# Shaping a helical minibinder for a Sel1 repeat protein

The target, a Sel1 repeat family protein from Micromonosporaceae: MPSMRDQPTAQQLLTLARAGDLEPILHLCDLDGHGDLLAYKWLTVAADFGHDDADDLIDDVLQVTSLRYDDDSSLTGEVHFELGVAYLTGGDGLPVDPELARRHLTAAADARYPAGIQGGDELVEAARAALTGGDRPLFDAIYPPAT

The starting minibinder, 75 residues long: NKIKEKLEELKETLVESYEKIVDYVYENKSEIFKMRNSDDPEIKEVTKDFIKILKDIADYFRKSRDFLEYLIENV

Modelled complex:
């Protein structure tokens, strides 16, 4: 089991998520800063890979997070936007999967991320610009280019 | 007026008490999630219920805070 005192690499987390080894991922919640969101992200990836036991843990992480945030949609929206782009591009070593990308980008847009934050238009344009050989029309359908 | 001042004092006390609860949970978050993943199914189930109760506490705190704010603005 990898050491959880330091933040694991994306490759280590992907290995855990692919195998459905959820306990080390859940303990990311112990990290200072954005540990809750990191756990949310990689539990979500585990669920995407078919490890349905991740769904209950995701709910529990969000329930504890609700103590500090009465609207966590912007926080989870960031994770879904990141995953959506990663599933389009193969980021973090994720498989290219347009259907998962569509679901995550839709979840991010429904959470009004990044459009609902300051500088959000710049974040959208940076993500659009980083799409090389990816499914830009899929991204544009969810985040239309400005006219 | 004295009613408004007492309502503001109550709201302040409510917020302060709630913040203490949040601090205790986050200080013990690692242990809570360890119990959530316990090999003992009874400990696991009780811990899942406890986490759900924490969500309910958060919801009731926000409702109570919002109600007090409404009263303060309308007294």
């Amino acid at each position: 089991m990898p050491s959880m005192r330091d933040q694991p690499t994306a490759q280590q987390l992907l290995t855990l998520a692919r195998a459905g080894d959820l306990e080390p991922i859940l303990h990311l919640c112990d990290l200072d800063g954005h540990g809750d969101l990191l756990a949310y992200k990689w539990l979500t990836v585990a669920a995407d890979f078919g490890h349905d036991d991740a769904d209950d843990l995701i709910d529990d992480v969000l329930q504890v997070t609700s103590l500090r945030y009465d609207d966590d949609s912007s926080l989870t929206g960031e994770v879904h936007f990141e995953l959506g782009v990663a599933y389009l591009t193969g980021g973090d070593g994720l498989p290219v999967d347009p259907e998962l990308a569509r679901r995550h980008l839709t979840a991010a847009a429904d959470a009004r991320y990044p459009a609902g934050i300051q500088g959000g238009d710049e974040l959208v344009e940076a993500a659009r610009a980083a799409l090389t050989g990816g499914d830009r029309p899929l991204f544009d359908a969810i985040y239309p280019p400005a006219t | 007026n004295k009613i408004k001042e007492k309502l503001e004092e109550l709201k302040e006390t409510l917020v302060e008490s709630y913040e203490k609860i949040v601090d205790y949970v986050y200080e013990n978050k690692s242990e809570i999630f360890k119990m959530r993943n316990s090999d003992d199914p009874e400990i696991k189930e009780v811990t899942k219920d406890f986490i759900k109760i924490l969500k309910d506490i958060a919801d009731y705190f926000r409702k109570s805070r919002d109600f007090l704010e409404y009263l303060i603005e309308n007294v």

The site was a mostly helical surface where the target's nonpolar L26, V64 and L67 lay among acidic residues, including D36, D60 and D70. Two binder helices covered it. All structures and binding outcomes here were computed, not measured. Each candidate carried two binder mutations and was compared with the baseline, the best design up to that point.

## The surface around target Q63 and L67

I51N/A58S left the calculated outcome about the same, and the starting design remained the baseline. On binder helix 2, I51 had packed against target D60 and Q63. Asparagine kept the Q63 contact and hydrogen-bonded to D60, while S58 only grazed target L67, where alanine had packed. Polar gains may have offset lost packing.

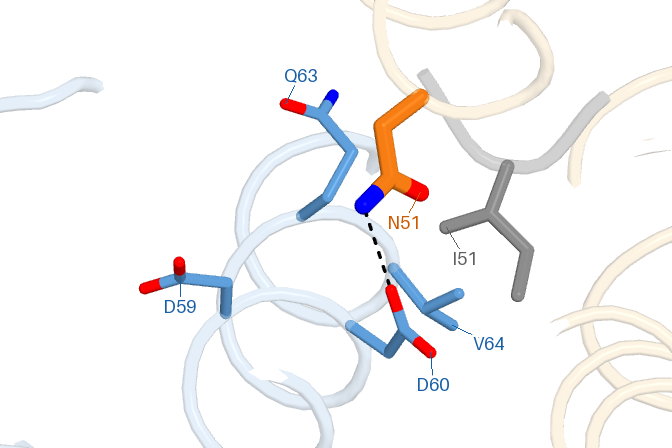
I51N near target D60 and Q63, with the old side chain gray, the new one orange and target residues blue. Here and below, any dashes link polar atoms that lie close in one sampled model; only those that persist from model to model count as bonds in the text.

Y18G/Y26P was disfavored by the calculation. Both helix 1 tyrosines had packed against target L67. Y18 had also hydrogen-bonded to its backbone, and Y26 to target D36 and the V64 backbone. Glycine and proline offer neither ring nor hydroxyl and tend to destabilize helices, which may explain why no reliable pose emerged.

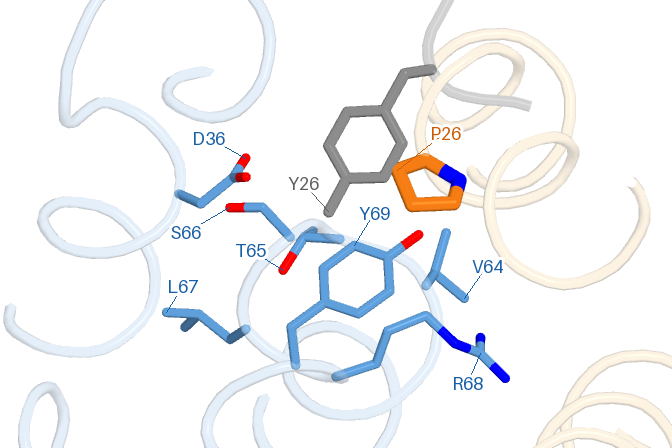
Y26P near target D36, V64 and L67.

The calculation strongly disfavored Y18L/R65Y. Leucine could not supply Y18's hydrogen bond, and tyrosine removed the charge behind R65's salt bridge from helix 2 to target D70. The binder's placement became uncertain, and either loss could have contributed.

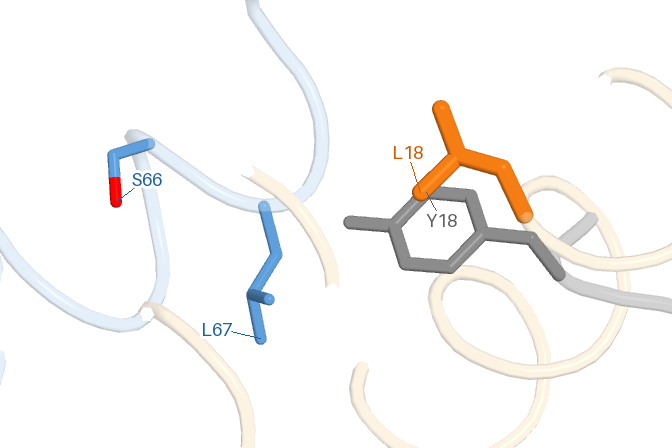
Y18L beside target S66 and L67.

Y26F/R36L was also disfavored. Phenylalanine kept the ring but lacked the hydroxyl for Y26's hydrogen bonds. On helix 1, R36 had packed against target L57 and formed a salt bridge with D60, a pairing leucine cannot make. No dependable complex was predicted, suggesting that nonpolar bulk was insufficient at one or both positions.

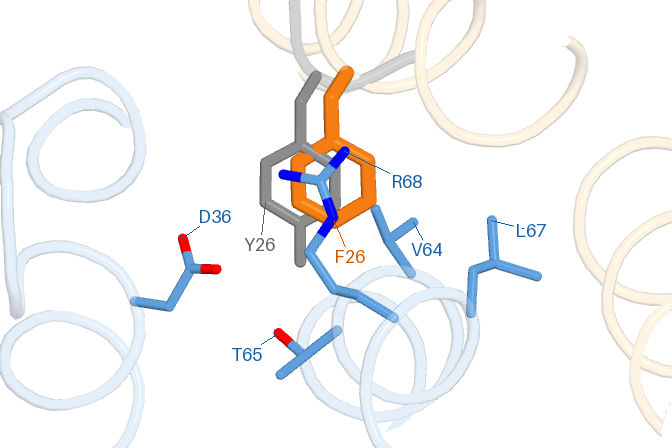
Y26F near target D36, V64 and R68.

Y18S/K48A was disfavored, with no trustworthy pose. Serine has a hydroxyl but is probably too short to reach the target L67 backbone as tyrosine had. Binder K48, on helix 2, had only brushed target D56, making Y18 the likelier loss.

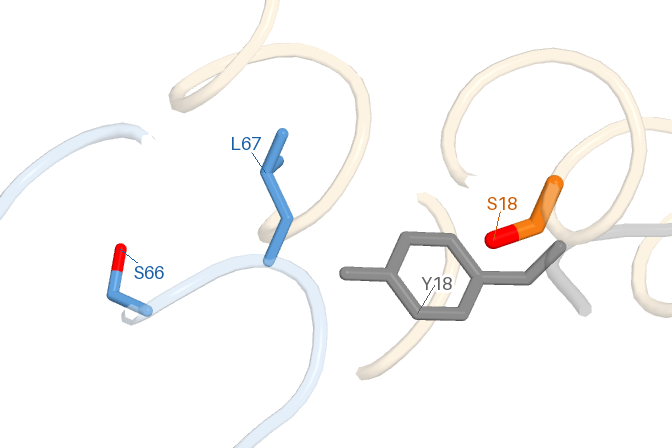
Y18S next to target S66 and L67.

Y18A/I51K was heavily disfavored. Alanine removed the ring and hydroxyl facing target L67. Lysine might have suited the acidic target D60, but it gave up isoleucine's compact packing, and the pose was too uncertain to establish any new pairing.

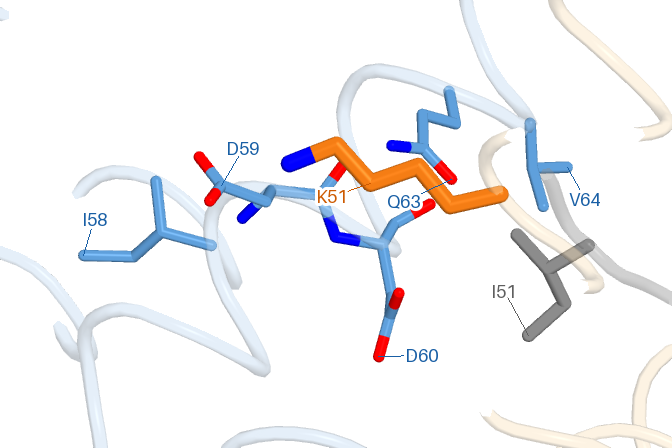
I51K, laid onto the earlier design's pose, near target D60 and Q63.

## The acidic borders and neighboring backbone

K29L/R62W was disfavored by the calculation. On helix 1, K29 had packed against target C29 and V64, hydrogen-bonded to the C29 backbone and formed a salt bridge with D36. On helix 2, R62 had hydrogen-bonded to the backbone of target S66 and Y69. Removing two positive charges beside an acidic surface may have been costly, though no credible pose was available to show it.

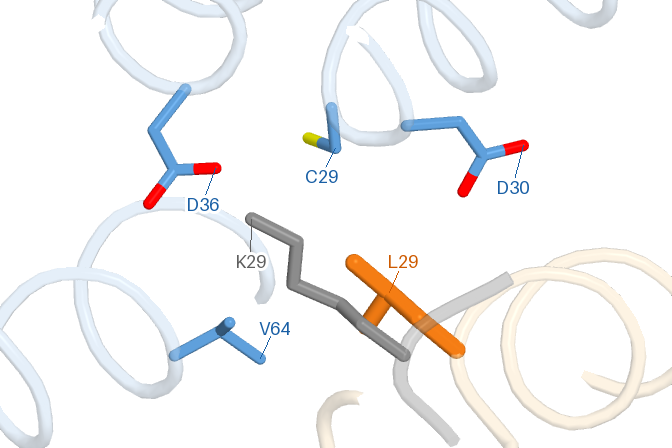
K29L near target C29, D36 and V64.

The calculation disfavored Y18H/K52S. Histidine is aromatic and can donate a hydrogen bond, but its shorter reach may not have suited target L67. K52, on binder helix 2, had made only slight contact with target Q63. The binding mode was unresolved.

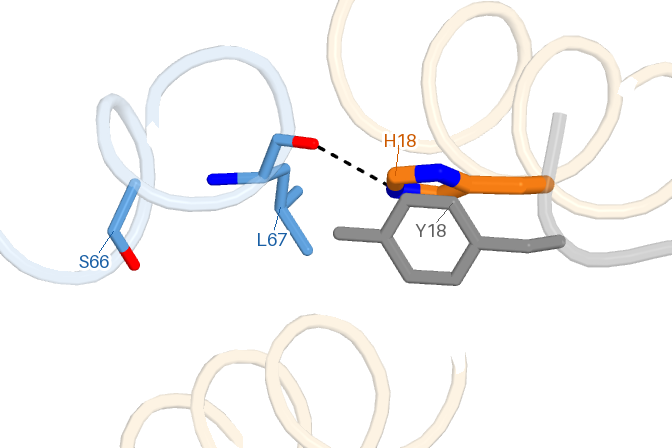
Y18H beside target S66 and L67.

Y26E/R36K was likewise disfavored. Glutamate replaced a ring packed against target V64, L67 and R68 with a charge that could repel target D36. Lysine preserved R36's charge but not its broad hydrogen-bonding head. Without a firm pose, these explanations remained tentative.

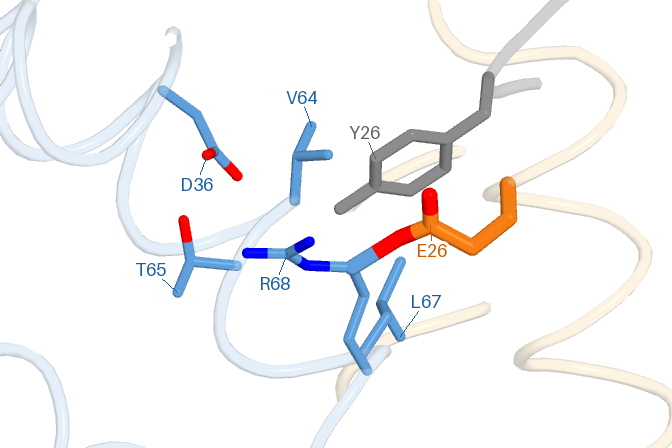
Y26E near target D36, V64 and L67.

K48P/K55D was strongly disfavored and could not be placed reliably. Proline probably disturbed binder helix 2, while aspartate replaced a lysine packed against target Q63, bringing negative charge toward an already acidic surface.

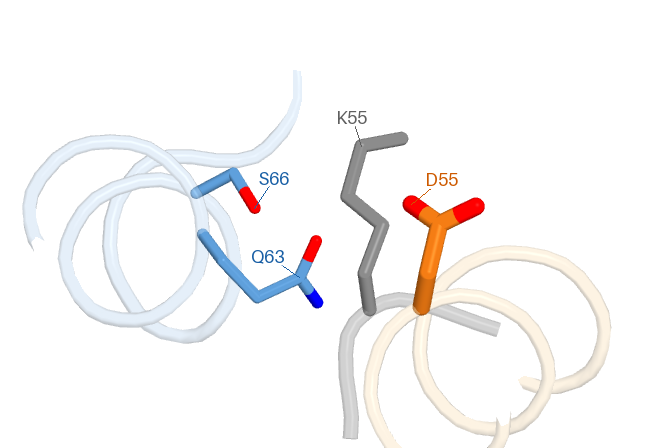
K55D near target Q63 and S66.

Y18T/S30R came out disfavored. Threonine lacked tyrosine's reach toward target L67. Binder S30, on helix 1, had hydrogen-bonded to target D30, and arginine could in principle have paired with that acid, but no convincing pose supported the idea.

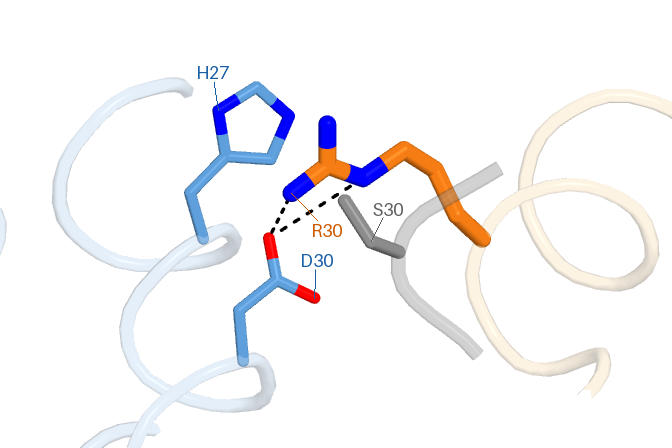
S30R near target H27 and D30.

The calculation weighed heavily against Y18R/R36Y. The exchange put a flexible, charged side chain beside the nonpolar target L67 and removed the charge paired with target D60. Both were plausible mismatches, and the complex was poorly defined.

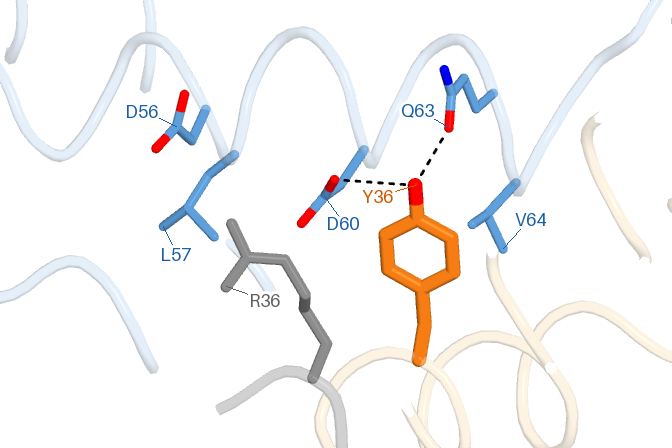
Y18R's partner mutation, R36Y, near target L57 and D60.

## The patch around target L26 and L57

E12K/N37L was strongly favored by the calculation and became the baseline. On binder helix 1, N37 had scarcely reached target E23, L26 and L57. Leucine packed against all three, although binder R36 lost its contact with L57. A nonpolar side chain meeting two target leucines was the likeliest source of the gain. Position 12 made no consistent target contact before or after, but E12K could have helped through overall charge, and the two mutations were never separated.

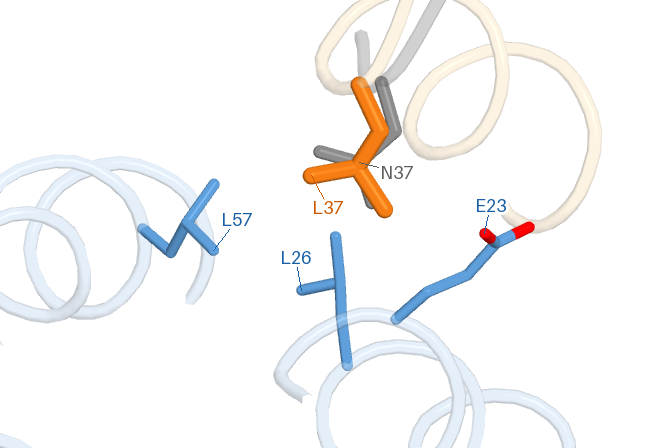
N37L near target E23, L26 and L57.

## The stretch from target S66 to D70

With I53A/R62W the calculation showed no clear preference, so the baseline stood. Binder position 53 had no lasting target contact with either side chain. In this baseline, R62 formed a salt bridge with target D70 and hydrogen-bonded to the S66 and L67 backbone. Tryptophan kept only the S66 bond but packed across R68, Y69 and D70, while binder D66 came close to the like-charged D70. Broader packing apparently balanced the electrostatic costs.

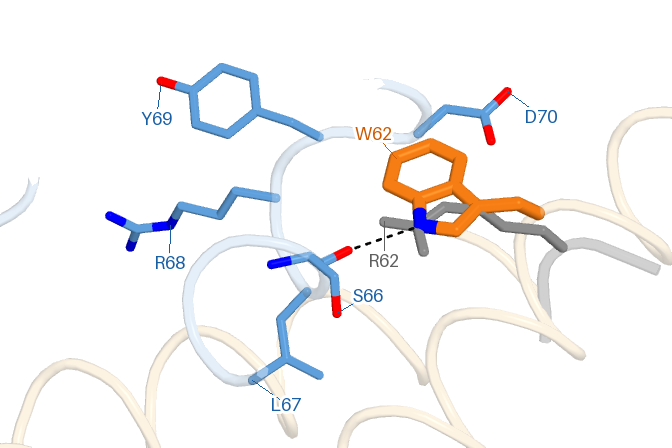
R62W beside target S66, R68, Y69 and D70.

Y18F/R62W was strongly disfavored. W62 again packed against target R68, Y69 and D70, though without the S66 bond. F18, lacking the hydroxyl, lost the hydrogen bond to the target L67 backbone and hardly touched that residue. Because R62W had been tolerated alongside I53A, the missing hydroxyl was the probable cause. It may have held the ring in place.

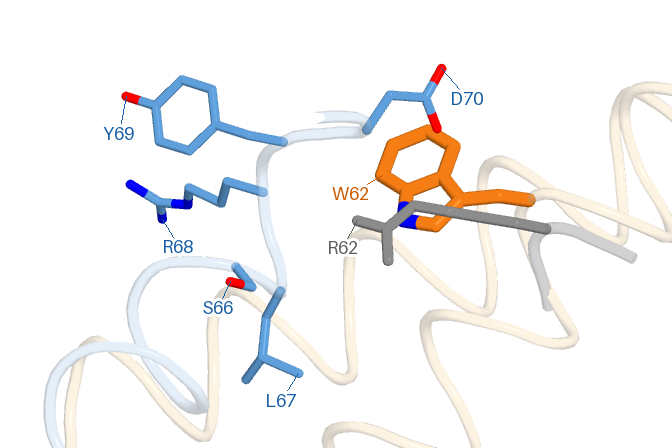
R62W near target R68, Y69 and D70.

K29L/R62W, now made on the E12K/N37L baseline, was favored and was carried forward. L29 retained the packing against target C29 and V64 but gave up lysine's hydrogen bond and salt bridge. W62 bonded to the target S66 backbone and covered R68, Y69 and D70, and binder A58 gained contact with S66. Elsewhere, binder V22 and D23 lost their contacts with target R68, binder S30 lost its bond to D30, and binder D66 again approached target D70.

The same pair had been disfavored in the starting design. One inference is that L37 secured the pose enough for packing to replace polar contacts. The earlier neutral result with R62W pointed toward K29L as the contributor, but did not isolate it.

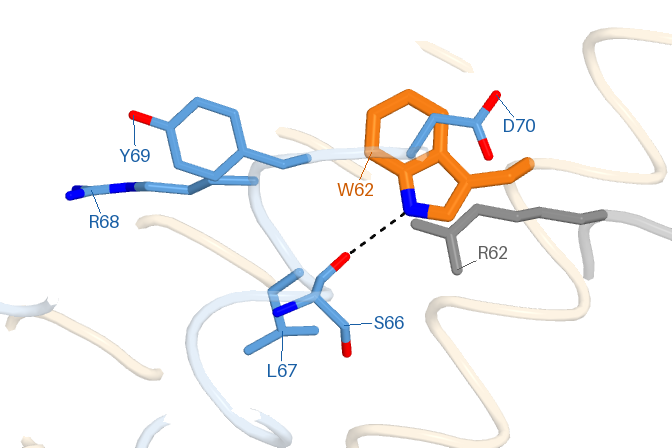
R62W alongside target S66, L67, R68, Y69 and D70.

## What the target wants from a binder

The best design carried E12K/K29L/N37L/R62W. It had a confidently predicted interface and was strongly favored over the start.

Its sequence: NKIKEKLEELKKTLVESYEKIVDYVYENLSEIFKMRLSDDPEIKEVTKDFIKILKDIADYFWKSRDFLEYLIENV

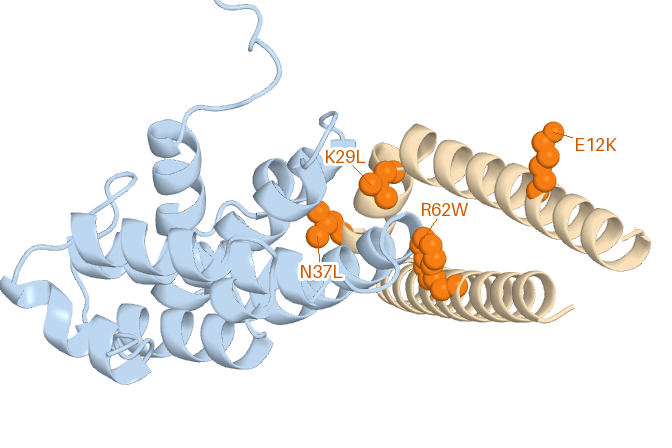
The final complex, with the target pale blue, the binder pale orange and side chains that differ from the start as orange spheres.

The predictions favored nonpolar packing held in place by a few polar contacts. Binder Y18, V22, V25, Y26, L54 and A58 gathered around target L67, with both tyrosines also hydrogen-bonding to the target backbone. Binder F33 and L37 covered target L26, and L37 extended to L57. Leucine at 29 and tryptophan at 62 were favored together only once E12K/N37L was present. Positive side chains suited the acidic border, where binder R36 paired with target D60 and K48 with D56.

The calculations argued against replacing Y18, even with phenylalanine. Candidates that replaced Y26 or R36, introduced a helical proline or put aspartate at 55 were also disfavored, although every mutation came with a partner, so the individual costs remain inferred.